# Fitting an antibody to an archaeal Hsp20 protein

An antibody approaching this site on an archaeal Hsp20/alpha crystallin family protein must accommodate two kinds of chemistry. The N-terminal loop mixes greasy methionines with positive charges, while nearby strands present acidic side chains and backbone groups that can form hydrogen bonds. All structures and effects described here were computed for the interface, and none was measured.

Target sequence: MARMKDYYVIPEHHIFLSDDRTELVFEQHLPDVRREQMSVEVLEQSICLEFQPEDGVPLSRCYGLPYDVVPSESRGSFSDGRLEVRAKLKEPLGLGKRLDLIQ

Starting antibody variable domains: VH: EVQLQESGPSLVKPSQTLSLTCSVTGDSARFYIQNWIRKFPGNKLEYMGYITYLGLTGYNPSLKSRISITRDTSKNQYYLQLNSVTTEDTATYYCARYESEENKEYWGQGTTLTVSS VL: DVLMTQTPLSLPVSLGDQASISCRSSQSLVDSDGDTWLEWYLQKPGQSPKLLIYKASNRASGVPDRFSGSGSGTDFTLKISRVEAEDLGVYYCFQLLHSPYTFGAGTKLELK

Here is the predicted structure of the unmutated complex.
């Protein structure tokens, strides 16, 4: 029966916060990959990808996220070989506290 | 302790659509591939296709115009649909499941379908 | 399609004999990472297929050590060191690298 294989060579990817710190952004450049060859799932603490190559076994990889997200408020796009997933943070990051230095 | 059970009709007329269900019970894992395989009279096995836990499908090209594999994850059920059947589709149909993190495979008992001309 | 040629198609044995089954593929079954995507299955009468060997040479859980798989590339062998009655049935090689995944025609292991 069919098997699923983890990636041996992990494609280059980036995870970062949006400018307003309300979303995690997952970005991966996948030249020569068609949208029909992949599926993406957002979980509360991970993003999981599957790729179905033209030939070979299906590939799968899950990436851990540094913060919890809300899967139902997440969205993704694939254009020009670029996968982008935007996942809303479950809990807003708090503002920093500037300390008053005392003598 | 995953168990698979195929269900569906045992007899279908030519030109009709075959529909089979694979019910998965027990402590099933999140990361899997569900498969459909059939055995013809004369003991020839044919791989039909799969559906992954994220819903990607891979089909045998010889069946691609006729086959559909779908699922209902809330019921843990997986479906095979084969259109425009002929007597050459008479076979025993198996569903099978591979759970990748556990490195375990499970097979249903098989269900025999006859297409009578 | 990758053609999987099994020989022999029928293998009569006496219990305790050594048995050897050949499988040849029309294309290499080695992927870019060096993994070999060749499996051996046994189907006993009235049962579903059961995995014996994966990645050409690894025994599946619960498979006795009298079963061994070998080979690489396009030429593969399954050996049974001492055939027991529970080993009778039809053996299939299966490739799962190239679409469509394909089985060999089967080798029936049966008593003389």
């Amino acid at each position: 029966m069919a098997r699923m294989k983890d990636y041996y060579v992990i494609p280059e990817h980036h995870i970062f916060l949006s400018d307003d710190r309300t979303e995690l952004v997952f970005e991966q450049h996948l030249p020569d990959v068609r949208r029909e060859q992949m599926s993406v799932e957002v979980l509360e603490q991970s993003i999981c990808l599957e790729f179905q190559p033209e030939d070979g076994v299906p590939l799968s990889r899950c990436y851990g996220l540094p913060y919890d997200v809300v899967p139902s408020e997440s969205r993704g796009s694939f254009s020009d070989g670029r996968l982008e997933v935007r996942a809303k943070l479950k809990e807003p990051l708090g503002l920093g506290k500037r300390l008053d230095l005392i003598q | 302790e995953v168990q698979l059970q195929e269900s569906g009709p045992s007899l279908v007329k030519p030109s009709q659509t075959l529909s089979l269900t694979c019910s998965v019970t027990g402590d099933s894992a999140r990361f899997y591939i569900q498969n459909w395989i059939r055995k013809f009279p004369g003991n020839k096995l044919e791989y039909m296709g799969y559906i992954t836990y994220l819903g990607l499908t891979g089909y045998n090209p010889s069946l691609k115009s006729r086959i559909s594999i779908t699922r209902d994850t809330s019921k843990n059920q997986y479906y095979l649909q084969l259109n425009s059947v002929t007597t050459e589709d008479t076979a025993t149909y198996y569903c099978a499941r591979y759970e990748s993190e556990e490195n375990k495979e499970y097979w249903g008992q098989g269900t025999t379908l006859t297409v009578s001309s | 399609d990758v053609l999987m040629t099994q020989t022999p198609l029928s293998l009569p044995v006496s219990l305790g004999d050594q048995a050897s089954i050949s499988c040849r593929s029309s294309q290499s079954l080695v992927d870019s990472d060096g993994d070999t995507w060749l499996e051996w299955y046994l189907q006993k009468p009235g049962q579903s297929p059961k995995l014996l060997i994966y990645k050409a040479s690894n025994r599946a859980s619960g498979v006795p050590d009298r079963f061994s798989g070998s080979g690489s590339g396009t030429d593969f062998t399954l050996k049974i060191s001492r055939v027991e009655a529970e080993d009778l049935g039809v053996y299939y090689c299966f490739q799962l690298l190239h679409s469509p995944y394909t089985f060999g025609a089967g080798t029936k292991l049966e008593l003389k």

Numbering runs sequentially along each chain. Antibody residues are labelled heavy or light, and unlabelled residues belong to the target. Each design was made from, and compared with, the best so far, called the parent.

## The heavy loops and the light-chain rim

The first design had leucine in place of heavy Gln34, which made no steady contact, and methionine in place of heavy Thr52, which touched Met4 and hydrogen-bonded to Glu50. When these edits were introduced, predicted binding was essentially unchanged, and the parent stayed. The methionine lost the hydrogen bond but reached Pro58, possibly an even trade.

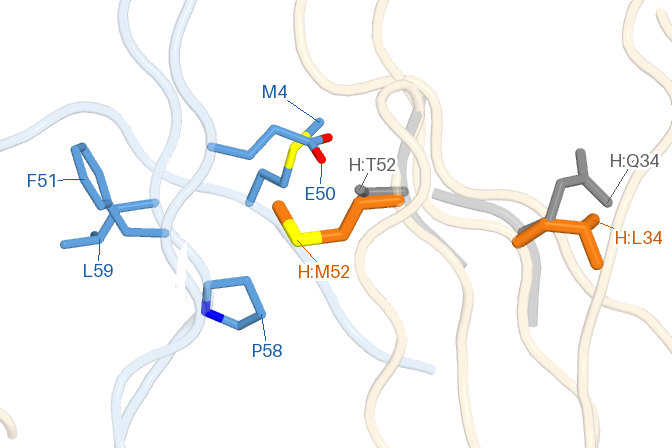
Methionine at heavy 52 and leucine at heavy 34 are shown with Met4, Glu50 and Pro58, with old side chains gray, new ones orange and target residues blue. In every panel, a dashed line is a polar contact in that particular model; the discussion ignores those that don't recur across predictions.

Next came threonine in place of light Asp33, methionine in place of light Leu97 and valine in place of light Tyr101. The originals had, respectively, paired with Lys5, bonded backbone to backbone with Gly56 and touched Ala2. Predicted binding after these edits was far weaker. No reliable arrangement of the complex emerged, leaving the cause uncertain.

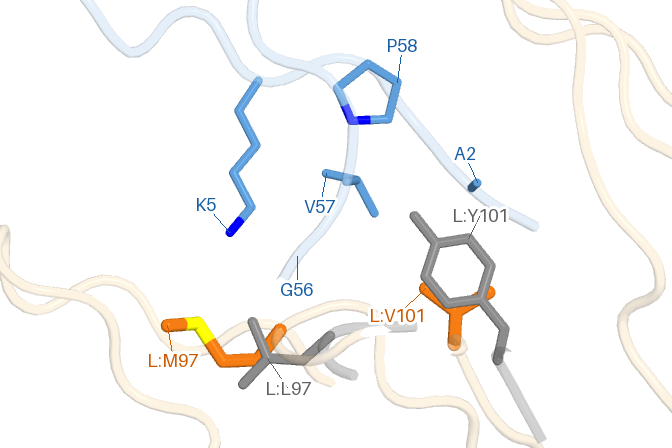
Methionine at light 97 and valine at light 101 are shown near Ala2, Gly56 and Val57.

Another design had threonine in place of heavy Leu54, serine in place of heavy Leu56 and glutamate in place of light Leu96. The heavy leucines had covered the strands around Ser39 and Glu50, and the light one had touched Ala2 and Arg3. The model suggested much lower affinity. Placement was again unreliable, but replacing three leucines with polar residues plausibly removed too much greasy surface.

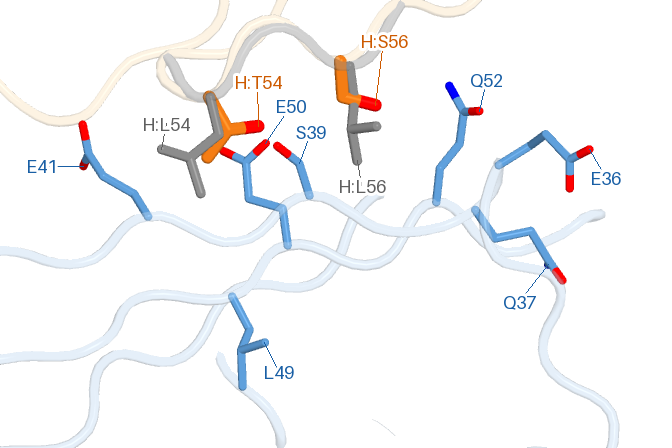
Threonine at heavy 54 and serine at heavy 56 are laid onto the parent's pose near Ser39, Glu41 and Glu50.

Methionine in place of heavy Thr52 returned, with serine in place of both heavy Ala29, which lacked steady contacts, and heavy Gly58, which grazed Gln52. Introducing these edits was predicted to raise binding, and this design became the parent. The methionine again reached Pro58, heavy Tyr53 bonded to Ser60, and the heavy Leu54 backbone switched its hydrogen bond from Ser39 to Glu50. The serines added no direct contacts, but since methionine had not sufficed earlier, they may have helped shape the loops.

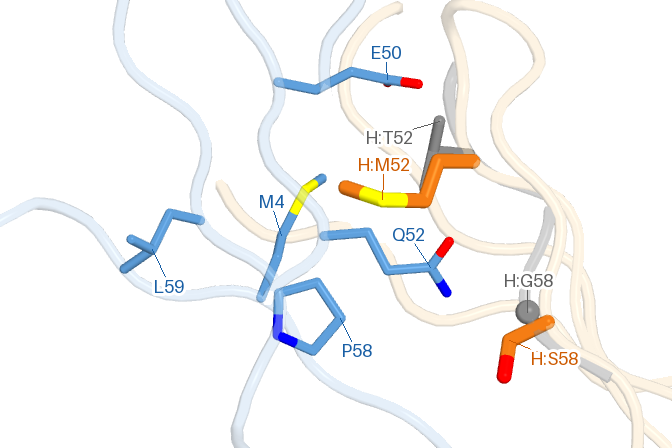
Methionine at heavy 52 and serine at heavy 58 are shown with Glu50, Gln52 and Pro58.

## Around the target's N-terminus

Asparagine in place of heavy Tyr50 was combined with tryptophan in place of heavy Ser100 and tyrosine in place of light Leu96. Heavy Tyr50 had touched Ala2 and Pro58 and bonded to Gln52, heavy Ser100 had touched Met4, and light Leu96 had met Ala2 and Arg3. Given these edits, the antibody was expected to bind worse. The new rings reached Ser60 and Val57, while asparagine kept only the hydrogen bond. Lost packing or crowding could have been responsible.

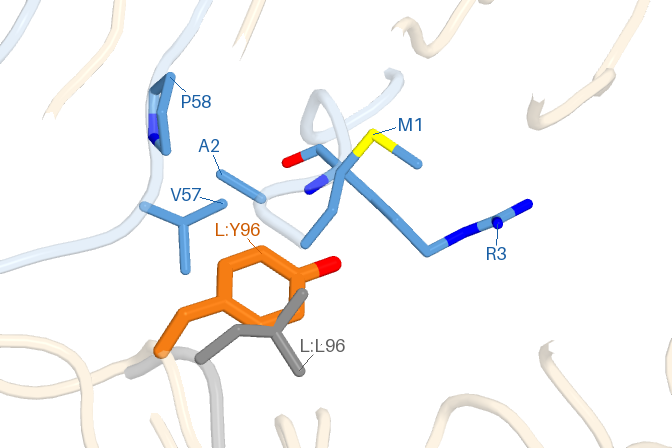
Tyrosine at light 96 is shown beside Ala2, Arg3 and Val57.

The next design had serine in place of heavy Asn35, which held Met1 and the Ala2 backbone; isoleucine in place of heavy Thr57, whose backbone bonded to Gln52; and glutamate in place of light Asp33, a partner of Lys5. When these were introduced, modelled binding weakened. Isoleucine kept the backbone bond, but serine fell short and glutamate lost the salt bridge. Side-chain length apparently mattered even with charge preserved.

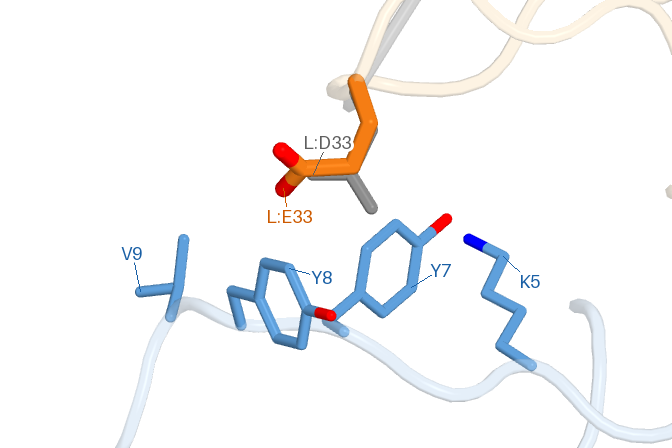
Glutamate at light 33 is shown with Lys5, Tyr7 and Val9.

Valine in place of heavy Met52 came with asparagine in place of heavy Ser58 and glutamate in place of light Leu96. The originals had, respectively, spanned Met4, Glu50 and Pro58, grazed Gln52, and touched Ala2 and Arg3. Computed binding afterwards was much weaker. Valine missed Met4, and glutamate bonded to the Arg3 backbone without forming a salt bridge, perhaps burying an unpaired charge.

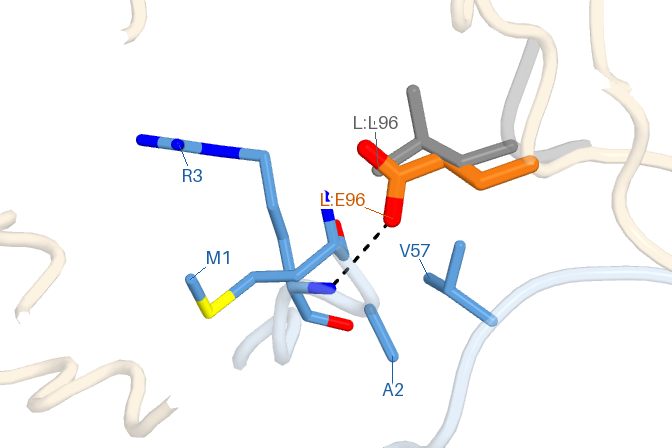
Glutamate at light 96 is shown near Met1, Ala2 and Arg3.

## The strands and the adjoining loops

Aspartate in place of heavy Leu54, which lay across Ser39, Val40, Glu41 and Glu50, accompanied isoleucine in place of heavy Thr57, the backbone partner of Gln52. The model suggested far lower affinity. The antibody shifted, the edited backbones bonded to Arg61 and Ser60, and heavy Arg30 lost its salt bridge to Glu41. The two target glutamates probably repelled the aspartate.

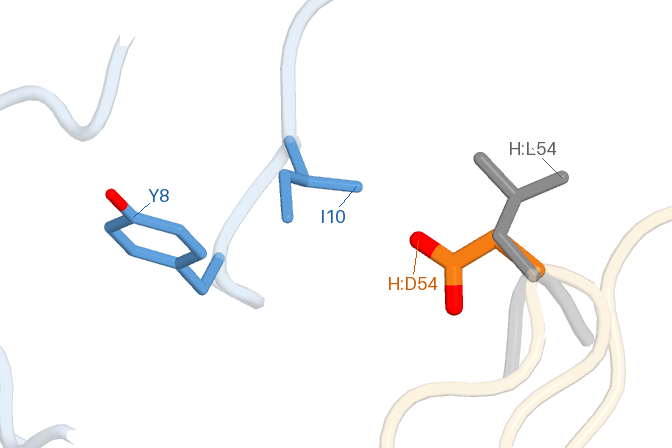
Aspartate at heavy 54 is shown with Tyr8 and Ile10, with the parent laid onto the new pose.

Glutamate in place of heavy Tyr50, which met Ala2, Gln52 and Pro58, was paired with tryptophan in place of heavy Tyr106, which only brushed Met1. Introducing them was predicted to lower binding sharply. Tryptophan remained peripheral, and glutamate scarcely reached the old partners. As with asparagine, the missing ring was a likely cost.

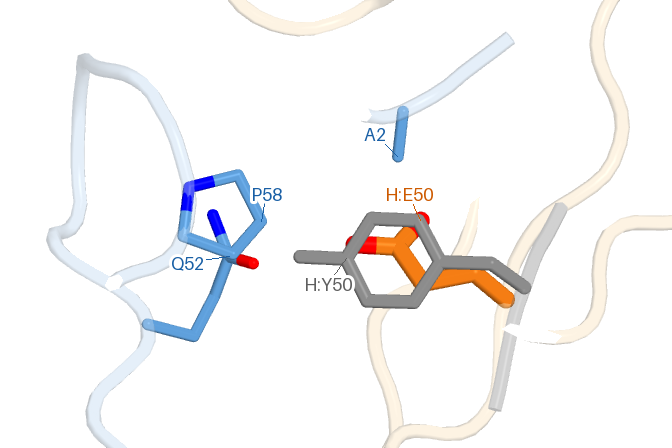
Glutamate at heavy 50 is shown with Ala2, Gln52 and Pro58.

Another design had lysine in place of heavy Gly55, which skimmed Glu50, and alanine in place of light Leu96, which rested on Ala2 and Arg3. With these edits, the antibody was expected to bind better, and it became the parent. Neither new residue made much contact, although heavy Arg30 now packed against Cys48 and Cys62, and heavy Phe31 against Ser60. Alanine may have given the N-terminus room, and lysine may have complemented the acidic strands from a distance.

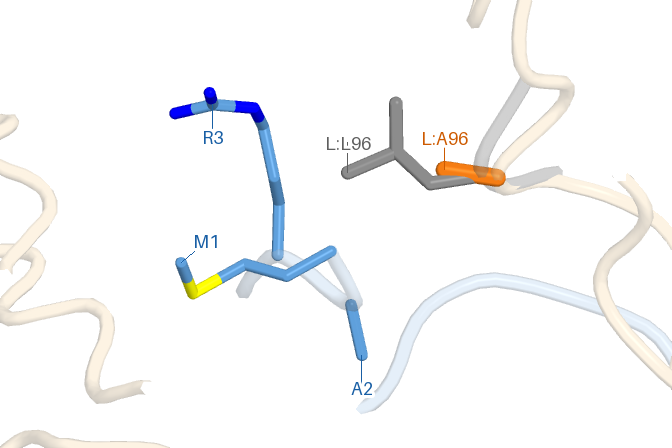
Alanine at light 96 is shown beside Met1, Ala2 and Arg3.

Glycine in place of heavy Met52, now touching Glu50 and Pro58, came with lysine in place of light Tyr54, which lay against Arg3. When both were introduced, predicted binding weakened greatly. Glycine gave up the packing, and lysine brought a positive charge close to Arg3. Either could have hurt.

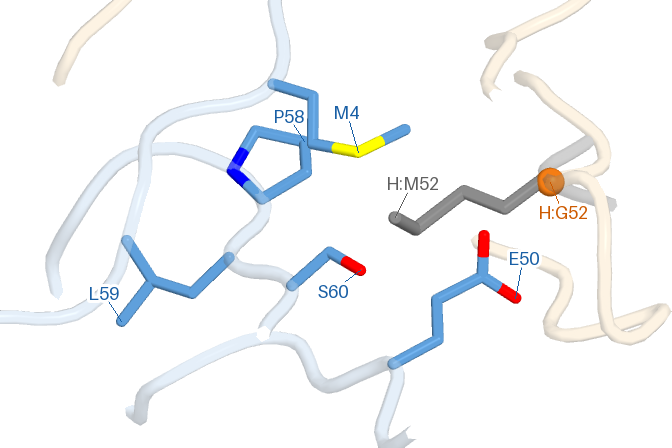
Glycine at heavy 52 is shown near Met4, Glu50 and Pro58.

Histidine in place of heavy Arg30, which paired with Glu41 and touched both nearby cysteines, accompanied arginine in place of heavy Met52, the contact for Glu50 and Pro58. Modelled binding afterwards was far weaker. Histidine made no lasting contact. The new arginine touched Met4 and Glu50 and bonded to the Leu59 backbone, apparently too little to offset losing Pro58 and the salt bridge.

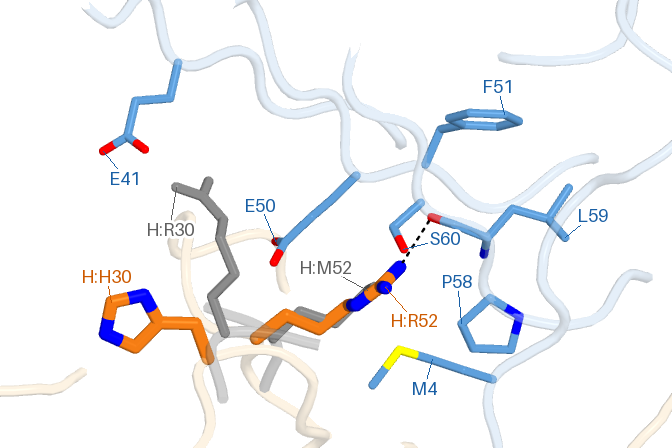
Arginine at heavy 52 and histidine at heavy 30 are shown with Glu41, Glu50, Pro58 and Leu59.

## Where the N-terminal loop and strands meet the antibody

Proline in place of heavy Ile33 was combined with isoleucine in place of heavy Leu54 and glutamine in place of heavy Arg97. The originals had, respectively, covered Ala2 through Met4, gripped the strands and grazed Met1. The model suggested much lower affinity. Isoleucine kept the strand contacts, but proline missed Arg3, glutamine made no steady contact, and heavy Arg30 let go of Glu41. Proline may have distorted the loop carrying that arginine.

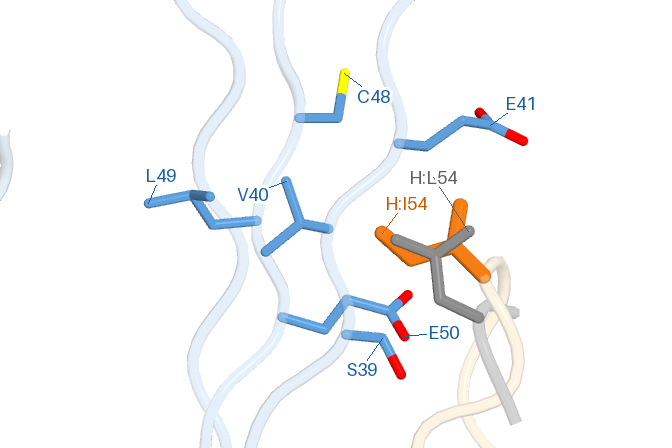
Isoleucine at heavy 54 is shown among Ser39, Val40, Glu41 and Glu50.

Isoleucine in place of heavy Thr57, whose backbone held Gln52, returned with leucine in place of light Ala96, which brushed Met1 and Val57. Introducing them was predicted to lower binding. The backbone bond survived and leucine regained Ala2 and Arg3, yet heavy Arg30 left the cysteines. This fitted a preference for a small residue at light 96, though isoleucine could have shared the cost.

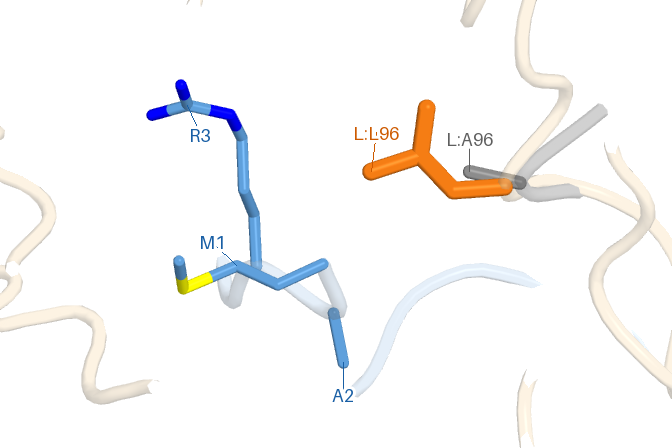
Leucine at light 96 is shown beside Met1, Ala2 and Arg3.

Lysine in place of heavy Leu54, on the strands, came with threonine in place of both light Asp33 and light Tyr54, the partners of Lys5 and Arg3. Given these edits, the antibody was expected to bind far worse. Lysine paired with Glu41, but heavy Arg30 lost that partner, suggesting competition. The threonines offered only a hydrogen bond to Lys5 and a glancing contact with Arg3.

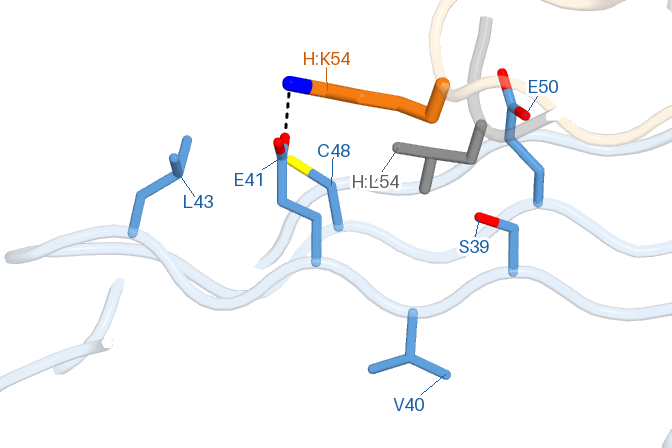
Lysine at heavy 54 is shown with Ser39, Glu41 and Glu50.

Threonine in place of heavy Met52 was joined by glycine in place of heavy Ser100 and asparagine in place of light His98. The originals had, respectively, touched Glu50 and Pro58, touched Met4, and bonded to Asp55. When these were introduced, computed binding weakened. Threonine recovered its Glu50 hydrogen bond but missed Pro58, and the other two largely disengaged. The losses probably added up.

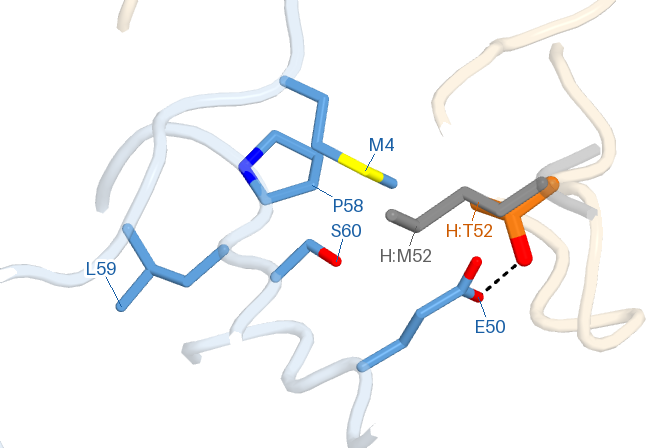
Threonine at heavy 52 is shown with Met4, Glu50 and Pro58.

## What the target asks of a binder

The best design carried heavy Ser29, Met52, Lys55 and Ser58, plus light Ala96. Its interface was modelled with confidence, and its predicted binding was far better than the starting antibody's.

Final sequences: VH: EVQLQESGPSLVKPSQTLSLTCSVTGDSSRFYIQNWIRKFPGNKLEYMGYIMYLKLTSYNPSLKSRISITRDTSKNQYYLQLNSVTTEDTATYYCARYESEENKEYWGQGTTLTVSS VL: DVLMTQTPLSLPVSLGDQASISCRSSQSLVDSDGDTWLEWYLQKPGQSPKLLIYKASNRASGVPDRFSGSGSGTDFTLKISRVEAEDLGVYYCFQALHSPYTFGAGTKLELK

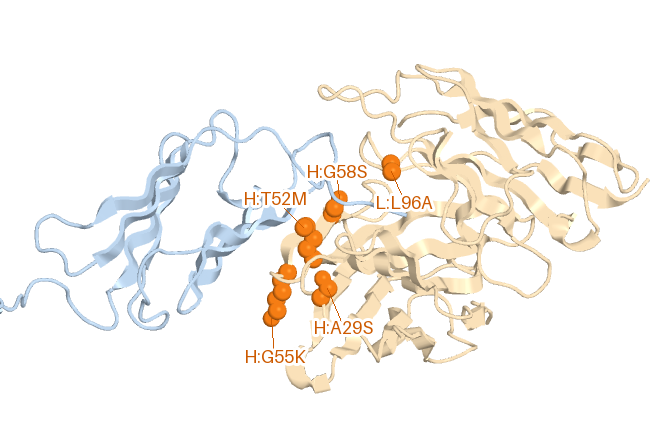
The final complex is shown with the target pale blue, the antibody pale orange and the changed side chains as orange spheres.

Because edits always came in groups, individual preferences remained inferences. At the N-terminus, the predictions favored aromatic walls around Met1 (heavy Tyr98, heavy Trp107 and light Phe94), heavy Asn35 bonding to Ala2, and a small residue at light 96. Acidic partners met the basic residues: heavy Glu105 and light Glu39 for Arg3, and light Asp31 and Asp33 for Lys5.

Along the strands, the predictions favored heavy Arg30 paired with Glu41, leucines at heavy 54 and 56, and heavy Tyr50 and Met52 covering Pro58. They disfavored charges at heavy 54, acids at heavy 50 or light 96, a positive charge beside Arg3, isoleucine at heavy 57, and shorter side chains at heavy 50 and 52.